# Mutating a minibinder against a Nitrospinota glycosyl transferase domain

The target is a glycosyl transferase family 28 C-terminal domain-containing protein from a Nitrospinota bacterium; the sequence may cover only one domain.

Target sequence: MIYVTVGNHDKPFDRLIAAMDRAAAELGEDVVMQTGVSQSRLRHAKGEPFFTYDKAEELIKSASAVVAHAGIGTIIACRTHGTPLVICPRRAAQGEHLNDHQREIADELSKNPRPGVAVALEESDIVKTLAALRRAGRPAPGNSDTTRGLTDFLRDYINAI

The starting minibinder, 63 residues long: MTNEEKLKIMAKRLYGVDEENFRRILRGELHLAEILPKEGEDGFTPEEIAESVQEVIKEAMAQ

In silico complex, binder last:
Amino acid sequence: MIYVTVGNHDKPFDRLIAAMDRAAAELGEDVVMQTGVSQSRLRHAKGEPFFTYDKAEELIKSASAVVAHAGIGTIIACRTHGTPLVICPRRAAQGEHLNDHQREIADELSKNPRPGVAVALEESDIVKTLAALRRAGRPAPGNSDTTRGLTDFLRDYINAI
Amino acid sequence: MTNEEKLKIMAKRLYGVDEENFRRILRGELHLAEILPKEGEDGFTPEEIAESVQEVIKEAMAQ
Repeated sequence: MIYVTVGNHDKPFDRLIAAMDRAAAELGEDVVMQTGVSQSRLRHAKGEPFFTYDKAEELIKSASAVVAHAGIGTIIACRTHGTPLVICPRRAAQGEHLNDHQREIADELSKNPRPGVAVALEESDIVKTLAALRRAGRPAPGNSDTTRGLTDFLRDYINAI
Repeated sequence: MTNEEKLKIMAKRLYGVDEENFRRILRGELHLAEILPKEGEDGFTPEEIAESVQEVIKEAMAQ
């Protein structure tokens, strides 16, 4: 199963939702989506606007891969569970975010690659990016000696600048 | 870059903190949780984000 999430943002990310619903027709694998406030009609995938924190973590842990907006919490959760992740950043110009901070996250991850995390700046690149990421195999789960997820992410971010 | 410059870049890129507010945070005149969305971001509360950012600031400025 592939899990798709756009986060709790108050702006739609229909560009990602629609692209992944079309891809679901061809992937031969179930696609489950957390759609937020997005308005796209799903033809091939199943979707909910919202999952509880526990359910979302269960979906990430059990997924063969995740396709998501460039949200730090989602990135941390995928690293913790060793779930392959493709991020597609929200764009301010398309009303998907107030600014382009997700693009800056995506650019940093492209410049400083992490095992099991890949970037698709365009929604048209998601399927090929996902295929390449899955050929590389499932990454090792996150280090067990740290419990602070966000603080460690911020340290790594600072050190990579 | 200095550690202060790196912290400024991180705060702006990840949390939208402009330079004036970043300087106020460093001077203890503003708490980051006050300017974040009240529901937080990506499963973290504003208080959790502020705590992690303050810890990284403290560590970086001590070097």

The site spans the target's G71–I76 segment, the helix bearing H101 and E104, and the C-terminal stretch from L150 to I161. The binder meets it with its first and third helices and a loop. All structures and effects described here come from computer models, and none has been checked by experiment.

Every mutation is in the binder, and the residues it touches are the target's. Each mutant is compared with the parent sequence, the leading design at that point.

## R13V+Y15F+K38E+E41Q

In the first helix, R13 forms a salt bridge with target E104, and Y15 grazes I72, H101, L150 and L154. Loop residues K38 and E41 make no lasting contact. What does R13V+Y15F+K38E+E41Q do?

Prediction: The modelled interface improves, and this mutant becomes the parent sequence. V13 lies against target E104 and I105, its backbone hydrogen-bonding to H101, while F15 settles against I72 and L154. Q41 only brushes the target, and E38 stays clear. Better nonpolar packing may contribute, though the mutations arrive together.

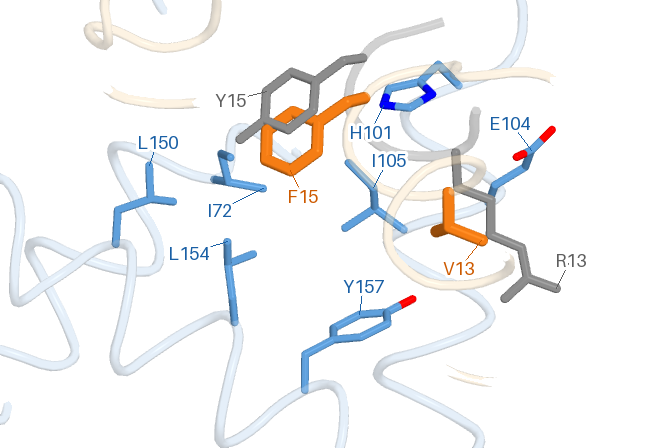
R13V and Y15F near target I72, H101, E104, I105 and L154, with old side chains gray, new ones orange and target residues blue. Here and below, any dashes link polar atoms that lie close in one sampled model; the discussion ignores those that don't recur across predictions.

## F15Y

F15 rests against target I72 and L154. What if F15Y restores the hydroxyl?

Prediction: The mutant is predicted to bind worse, so F15 stays. Y15 only skims target H101, L150 and L154. The hydroxyl probably suits this greasy patch poorly, which suggests that Y15F contributed to the earlier gain.

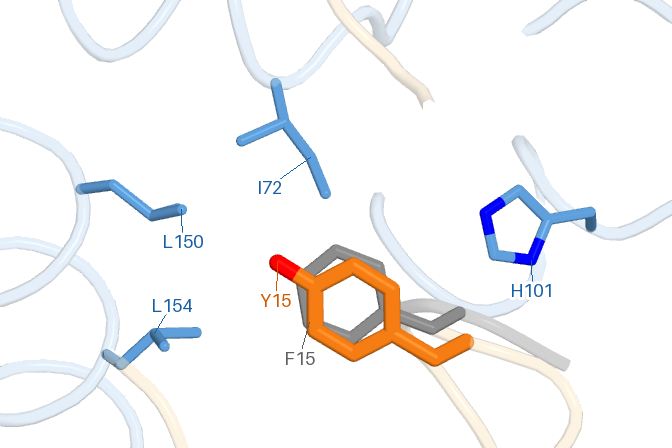
F15Y with target I72, H101, L150 and L154.

## G16D+D42E

Both positions lie in loops. G16 grazes target H101, while D42 touches G71 and hydrogen-bonds to the I72 backbone. How does G16D+D42E fare?

Prediction: The modelled interface is about as good as before, and neither mutation is kept. D16 contacts target H101, including through a backbone hydrogen bond. E42 hydrogen-bonds to H69, T74 and the G73 and T74 backbone. The new bonds may merely offset the lost one and the cost of shedding water.

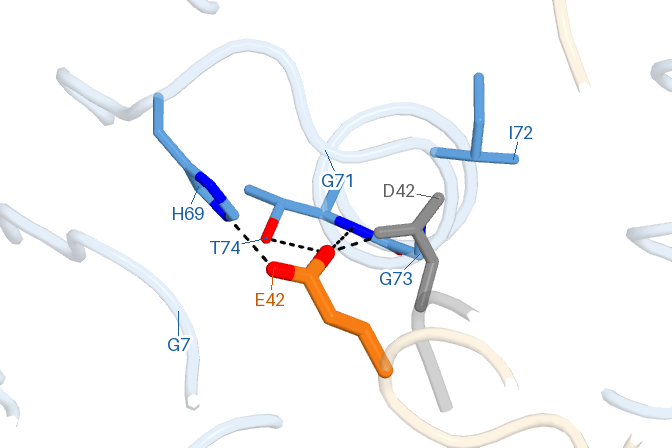
D42E with target H69, G71, I72, G73 and T74.

## S52L

In the third helix, S52 touches target L150 and hydrogen-bonds to T151. What follows from S52L?

Prediction: The effect is negative in the model. L52 reaches target T147, L150 and T151 but cannot make the hydrogen bond, and binder E55 loses its salt bridge to R155. A small polar side chain seems to fit better here.

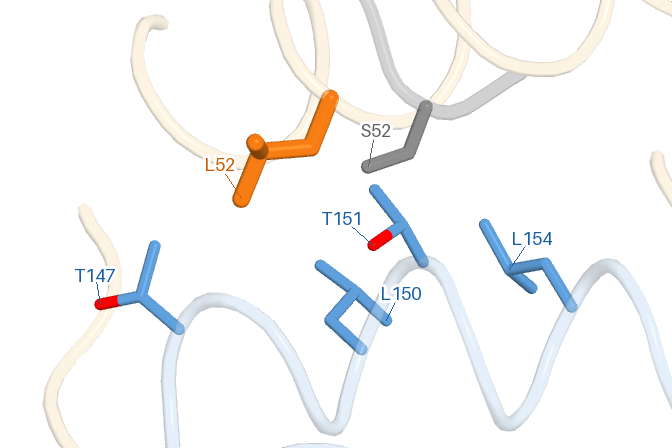
S52L with target T147, L150, T151 and L154.

## L14F

L14, in the first helix, contacts target F153 and Y157, and its backbone hydrogen-bonds to H101. What happens with L14F?

Prediction: This mutant is predicted to bind better and becomes the parent sequence. F14 gives up the backbone bond but touches target I72, I105, F153, L154 and Y157. The broad ring probably fills this hydrophobic pocket more completely, linking separate parts of the site.

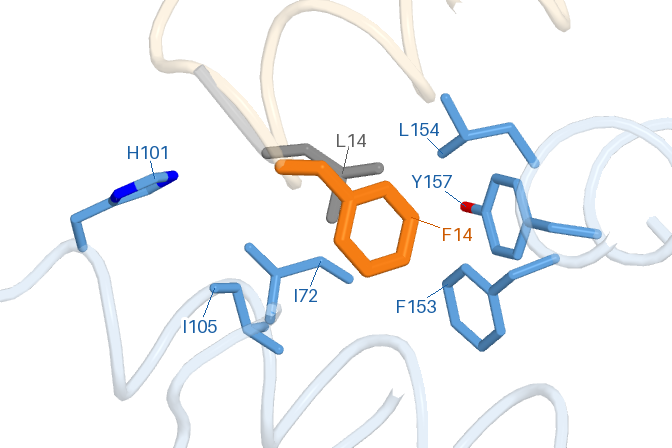
L14F with target I72, I105, F153, L154 and Y157.

## M10I

One turn earlier, M10 lies along target L154, Y157 and I158. How does M10I compare?

Prediction: The modelled interface deteriorates. I10 keeps target Y157 and I158 but loses L154, as does binder F14. Isoleucine is shorter and branches near the backbone, so it probably cannot follow the surface as methionine does.

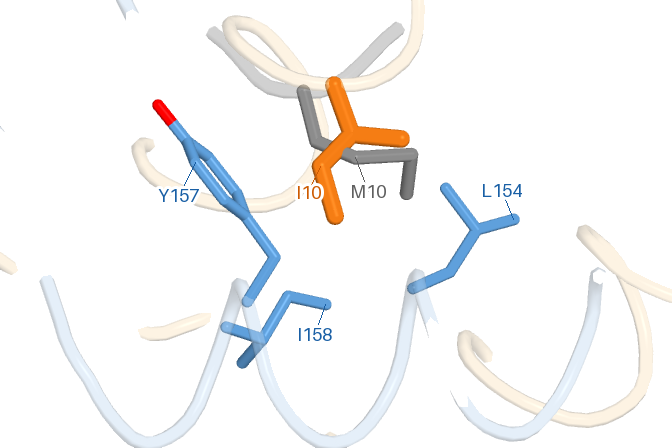
M10I with target L154, Y157 and I158.

## A11L+V13R

In the first helix, A11 makes no lasting target contact, while V13 touches I105 and E108. What does A11L+V13R bring?

Prediction: The mutant is predicted to bind much worse. R13 gains a salt bridge to target E108 but leaves I105, and binder K12 loses its salt bridge to E104. L11 still makes no lasting contact, though its bulk might disturb the binder's own fold. Either mutation could be responsible.

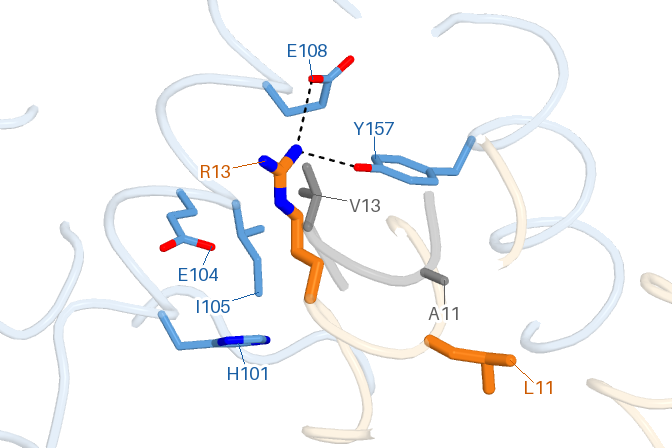
V13R and A11L near target H101, E104, I105 and E108.

## F44N+E55L

Loop residue F44 touches target I76, T146 and L150. In the third helix, E55 forms salt bridges with R148 and R155. What is the effect of F44N+E55L?

Prediction: The predicted effect is negative. Both new side chains make only glancing contact. Nonpolar packing and charge pairing disappear together, so their separate costs are unclear.

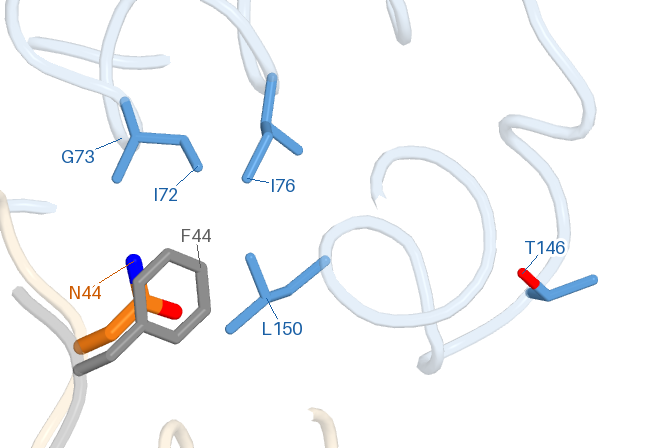
F44N with target G73, I76, T146 and L150.

## F14M

F14 occupies the pocket formed by target I72, I105, F153, L154 and Y157. How does F14M fare there?

Prediction: The modelled interface deteriorates sharply. M14 touches the same residues, so its contacts alone do not explain the drop. A flexible chain may brace the site less well than a rigid ring; nearby, binder K12 loses target E104 and V13 loses E108.

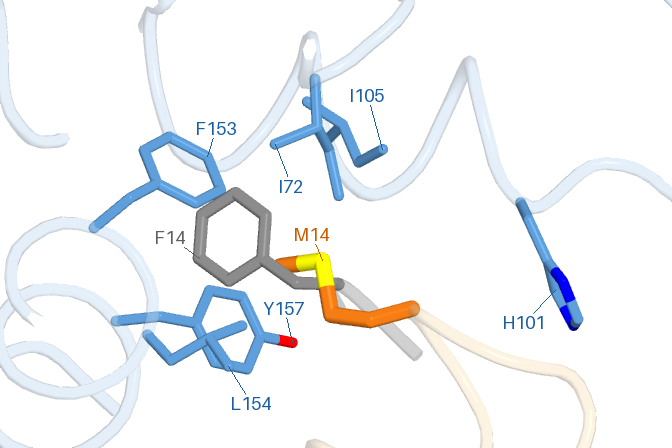
F14M with target I72, I105, F153, L154 and Y157.

## D42W+V56I

D42 hydrogen-bonds to the target's I72 backbone, and V56, in the third helix, touches L154 and R155. What does D42W+V56I do?

Prediction: This mutant is predicted to bind far worse. W42 lies against target I72 and G73 without the hydrogen bond, while I56 adds contact with T151. Putting a bulky ring in place of a backbone-binding carboxylate is a plausible cause, but V56I is not tested alone.

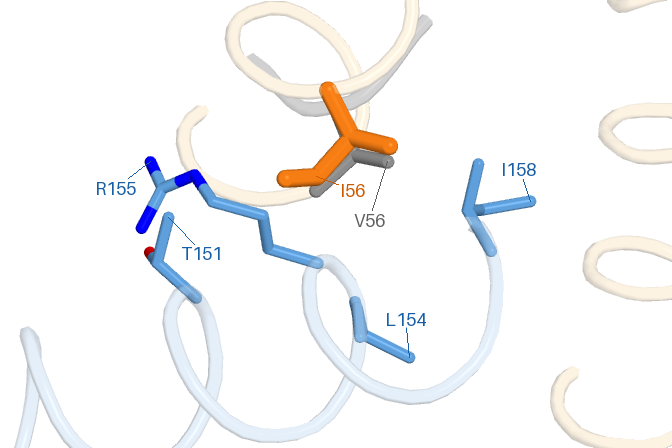
V56I with target T151, L154, R155 and I158.

## E55R

E55 pairs with target R148 and R155 and touches T151. What if E55R reverses its charge?

Prediction: The predicted effect is negative. R55 retains contact with target T151, but the salt bridges are gone. A positive side chain is probably a poor match for the neighboring arginines.

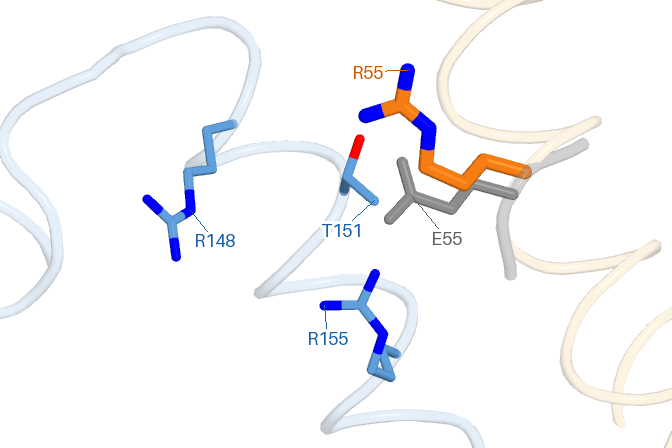
E55R with target R148, T151 and R155.

## S52Y+E59N

Along the third helix, S52 hydrogen-bonds to target T151 and E59 forms a salt bridge with R155. What comes of S52Y+E59N?

Prediction: The modelled interface deteriorates. Y52 hydrogen-bonds to the target's T147 backbone instead, N59 hardly reaches R155, and binder E55 loses that arginine too. As with S52L, bulk at 52 may disrupt the neighboring charge pair, although E59N could also matter.

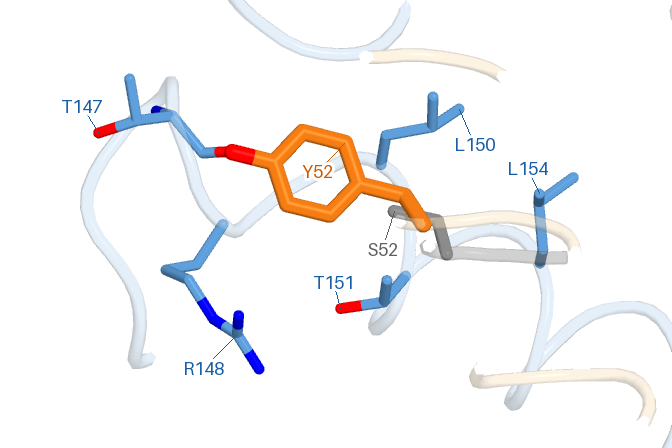
S52Y with target T147, L150 and T151.

## V13K+F44W+E55P+V56T

V13 touches target I105 and E108, and F44 touches I76, T146 and L150. E55 pairs with R148 and R155, while V56 meets L154 and R155. How does V13K+F44W+E55P+V56T compare?

Prediction: The predicted effect is strongly negative. K13 keeps only its backbone bond to target H101, W44 loses I76, and P55 forms no salt bridges. T56 gains a hydrogen bond to the T151 backbone. Proline may also distort the third helix, but no single cause can be isolated.

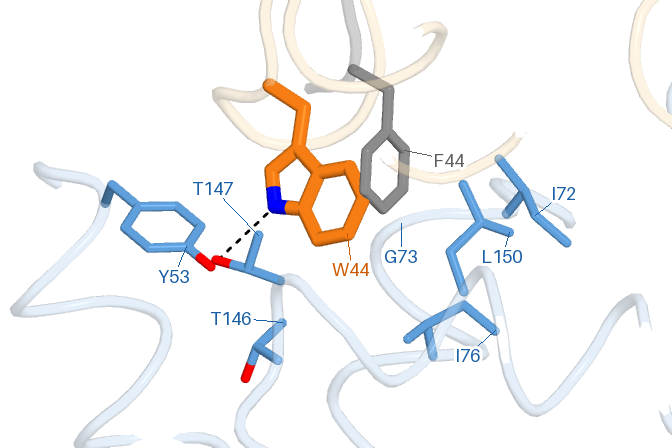
F44W with target I76, T146 and L150.

## I9Y+I49F

I9, in the first helix, grazes target E108 and Y157; I49, in the third, grazes L150. What happens when I9Y+I49F enlarges both?

Prediction: The mutant is predicted to bind much worse. Y9 hydrogen-bonds to target E108 and touches Y157, while F49 meets I72 and L150. However, binder F14 loses L154 and D42 loses its bond to the I72 backbone. The rings may push established contacts out of place.

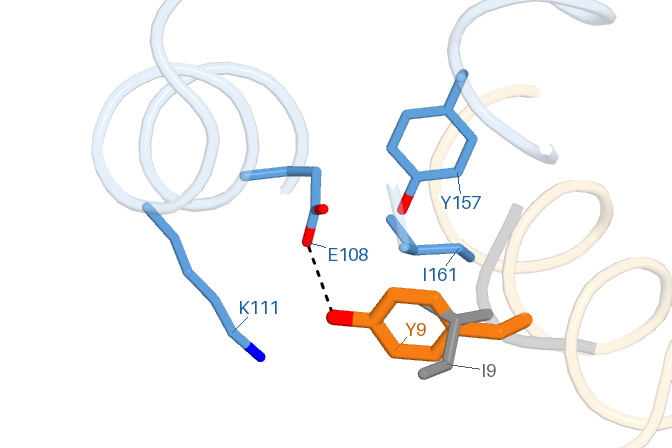
I9Y with target E108, Y157 and I161.

## E55N

E55 bridges target R148 and R155. What does the neutral, polar replacement E55N do?

Prediction: The modelled interface deteriorates. N55 merely brushes target T151 and forms no salt bridges. Together with E55R, this suggests that the position benefits from glutamate's negative charge, and perhaps its reach.

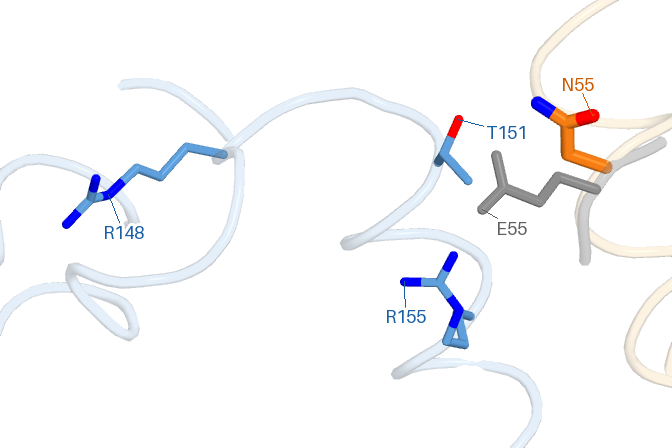
E55N with target R148, T151 and R155.

## G16D+F44L

G16 grazes target H101, and F44 lies against I76, T146 and L150. What is the result of G16D+F44L?

Prediction: The mutant is predicted to bind better and becomes the parent sequence. D16 contacts target H101 and bonds to it through its backbone, despite the like charge of nearby E104. L44 touches G73, and binder D42 trades its I72 bond for hydrogen bonds to H69, T74 and the G73 and T74 backbone. A smaller residue at 44 may let the loop reseat. G16D gave no net gain alongside D42E, but neither mutation here is tested alone.

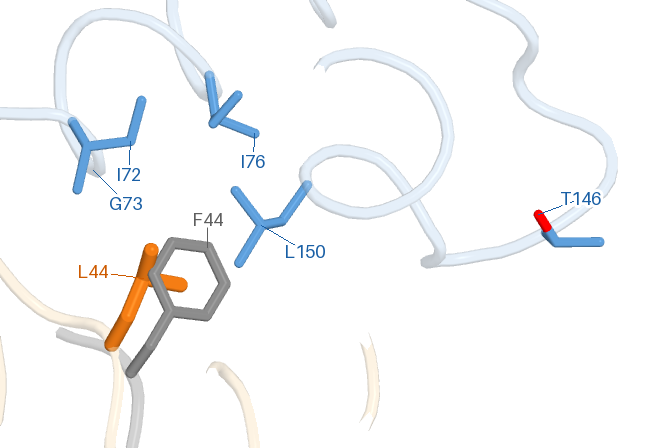
F44L with target G73, I76, T146 and L150.

## D42N+A60L

D42 now hydrogen-bonds to target H69, G73 and T74, while A60, in the third helix, has no lasting contact. How does D42N+A60L fare?

Prediction: The predicted effect is negative. N42 bonds instead to the target's Y3 and T5, L60 reaches I158, and binder F14 loses I72 and I105. The binder appears to shift, perhaps because the loop has lost its charged anchor, though A60L may contribute.

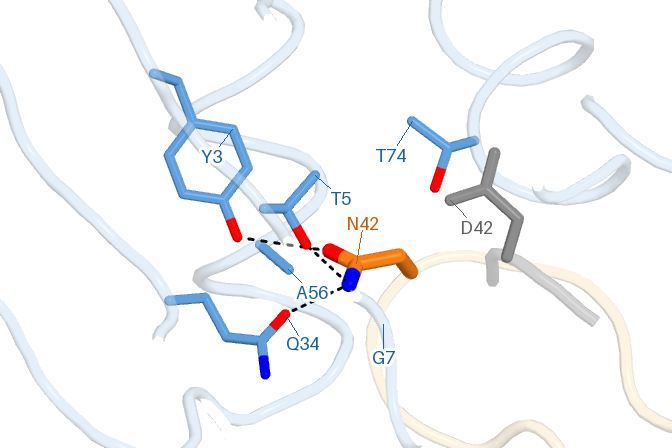
D42N with target Y3, T5 and T74, the old binder laid onto the new pose.

## K12M+F14L

In the first helix, K12 forms a salt bridge with target E104 and F14 fills the hydrophobic pocket. What does K12M+F14L do?

Prediction: The modelled interface deteriorates greatly. M12 only skims target H101 and E104. L14 regains its backbone bond to H101 but keeps only Y157 among the pocket residues. This fits the earlier preference for phenylalanine, with the lost salt bridge possibly adding to the cost.

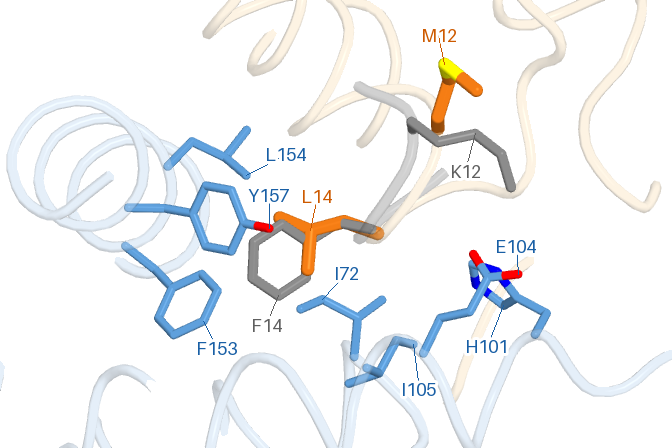
F14L and K12M with target I72, E104, I105, F153, L154 and Y157.

## L44Y

L44 sits in the loop against target G73. What follows from L44Y?

Prediction: This mutant is predicted to bind far worse. Y44 adds contact with target I76 and L150, while binder D42 loses a hydrogen bond to T74 and regains one to the I72 backbone. The ring may unseat the loop, though these contact changes hardly explain so large a drop.

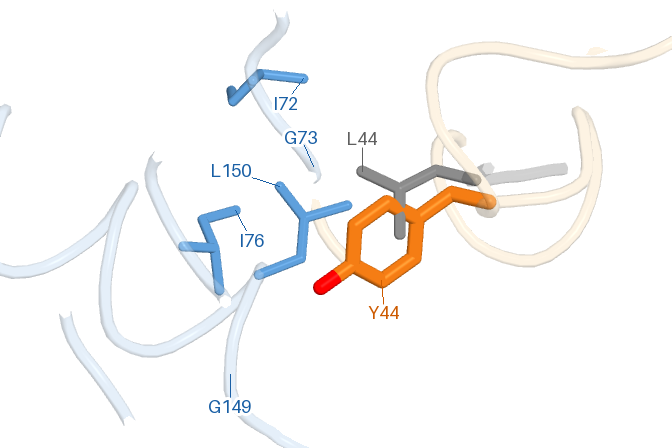
L44Y with target G73, I76 and L150.

## The resulting design

The best design overall carries R13V+L14F+Y15F+G16D+K38E+E41Q+F44L. It is predicted to bind far better than the starting sequence, and its interface is modelled with confidence.

Its sequence: MTNEEKLKIMAKVFFDVDEENFRRILRGELHLAEILPEEGQDGLTPEEIAESVQEVIKEAMAQ

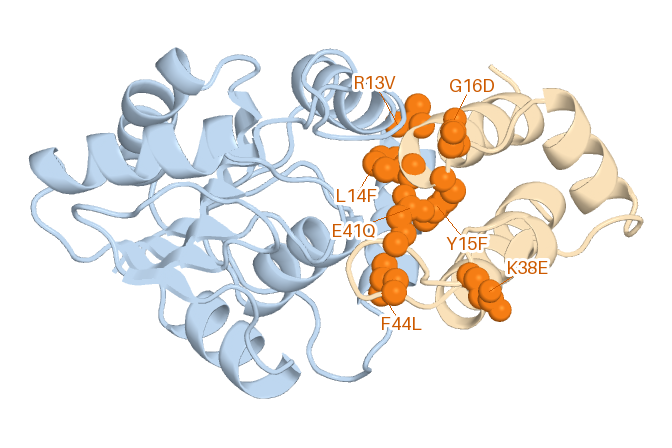
The whole final complex, with the target pale blue, the binder pale orange and side chains that differ from the start as orange spheres.

## What does this target want from a binder?

The predictions favor a hydrophobic center. Binder F14 fills the pocket of target I72, I105, F153, L154 and Y157, supported by phenylalanine at 15 and methionine at 10. Valine at 13 accompanies the better designs, though it is never tested alone.

Around that center, they favor matched polar groups: binder K12 opposite target E104, E55 and E59 opposite the C-terminal arginines, and a small S52 bonding to T151. In the loop, they favor an acidic residue at 42 facing target H69–T74 and leucine at 44, the latter gained together with D16.

The models argue against leucine or methionine at 14, isoleucine at 10, tyrosine at 15 or 44, bulk at 52 and loss of the negative charge at 55. Extra contacts are no guarantee of improvement, as several larger side chains touch more of the target yet belong to mutants predicted to bind worse.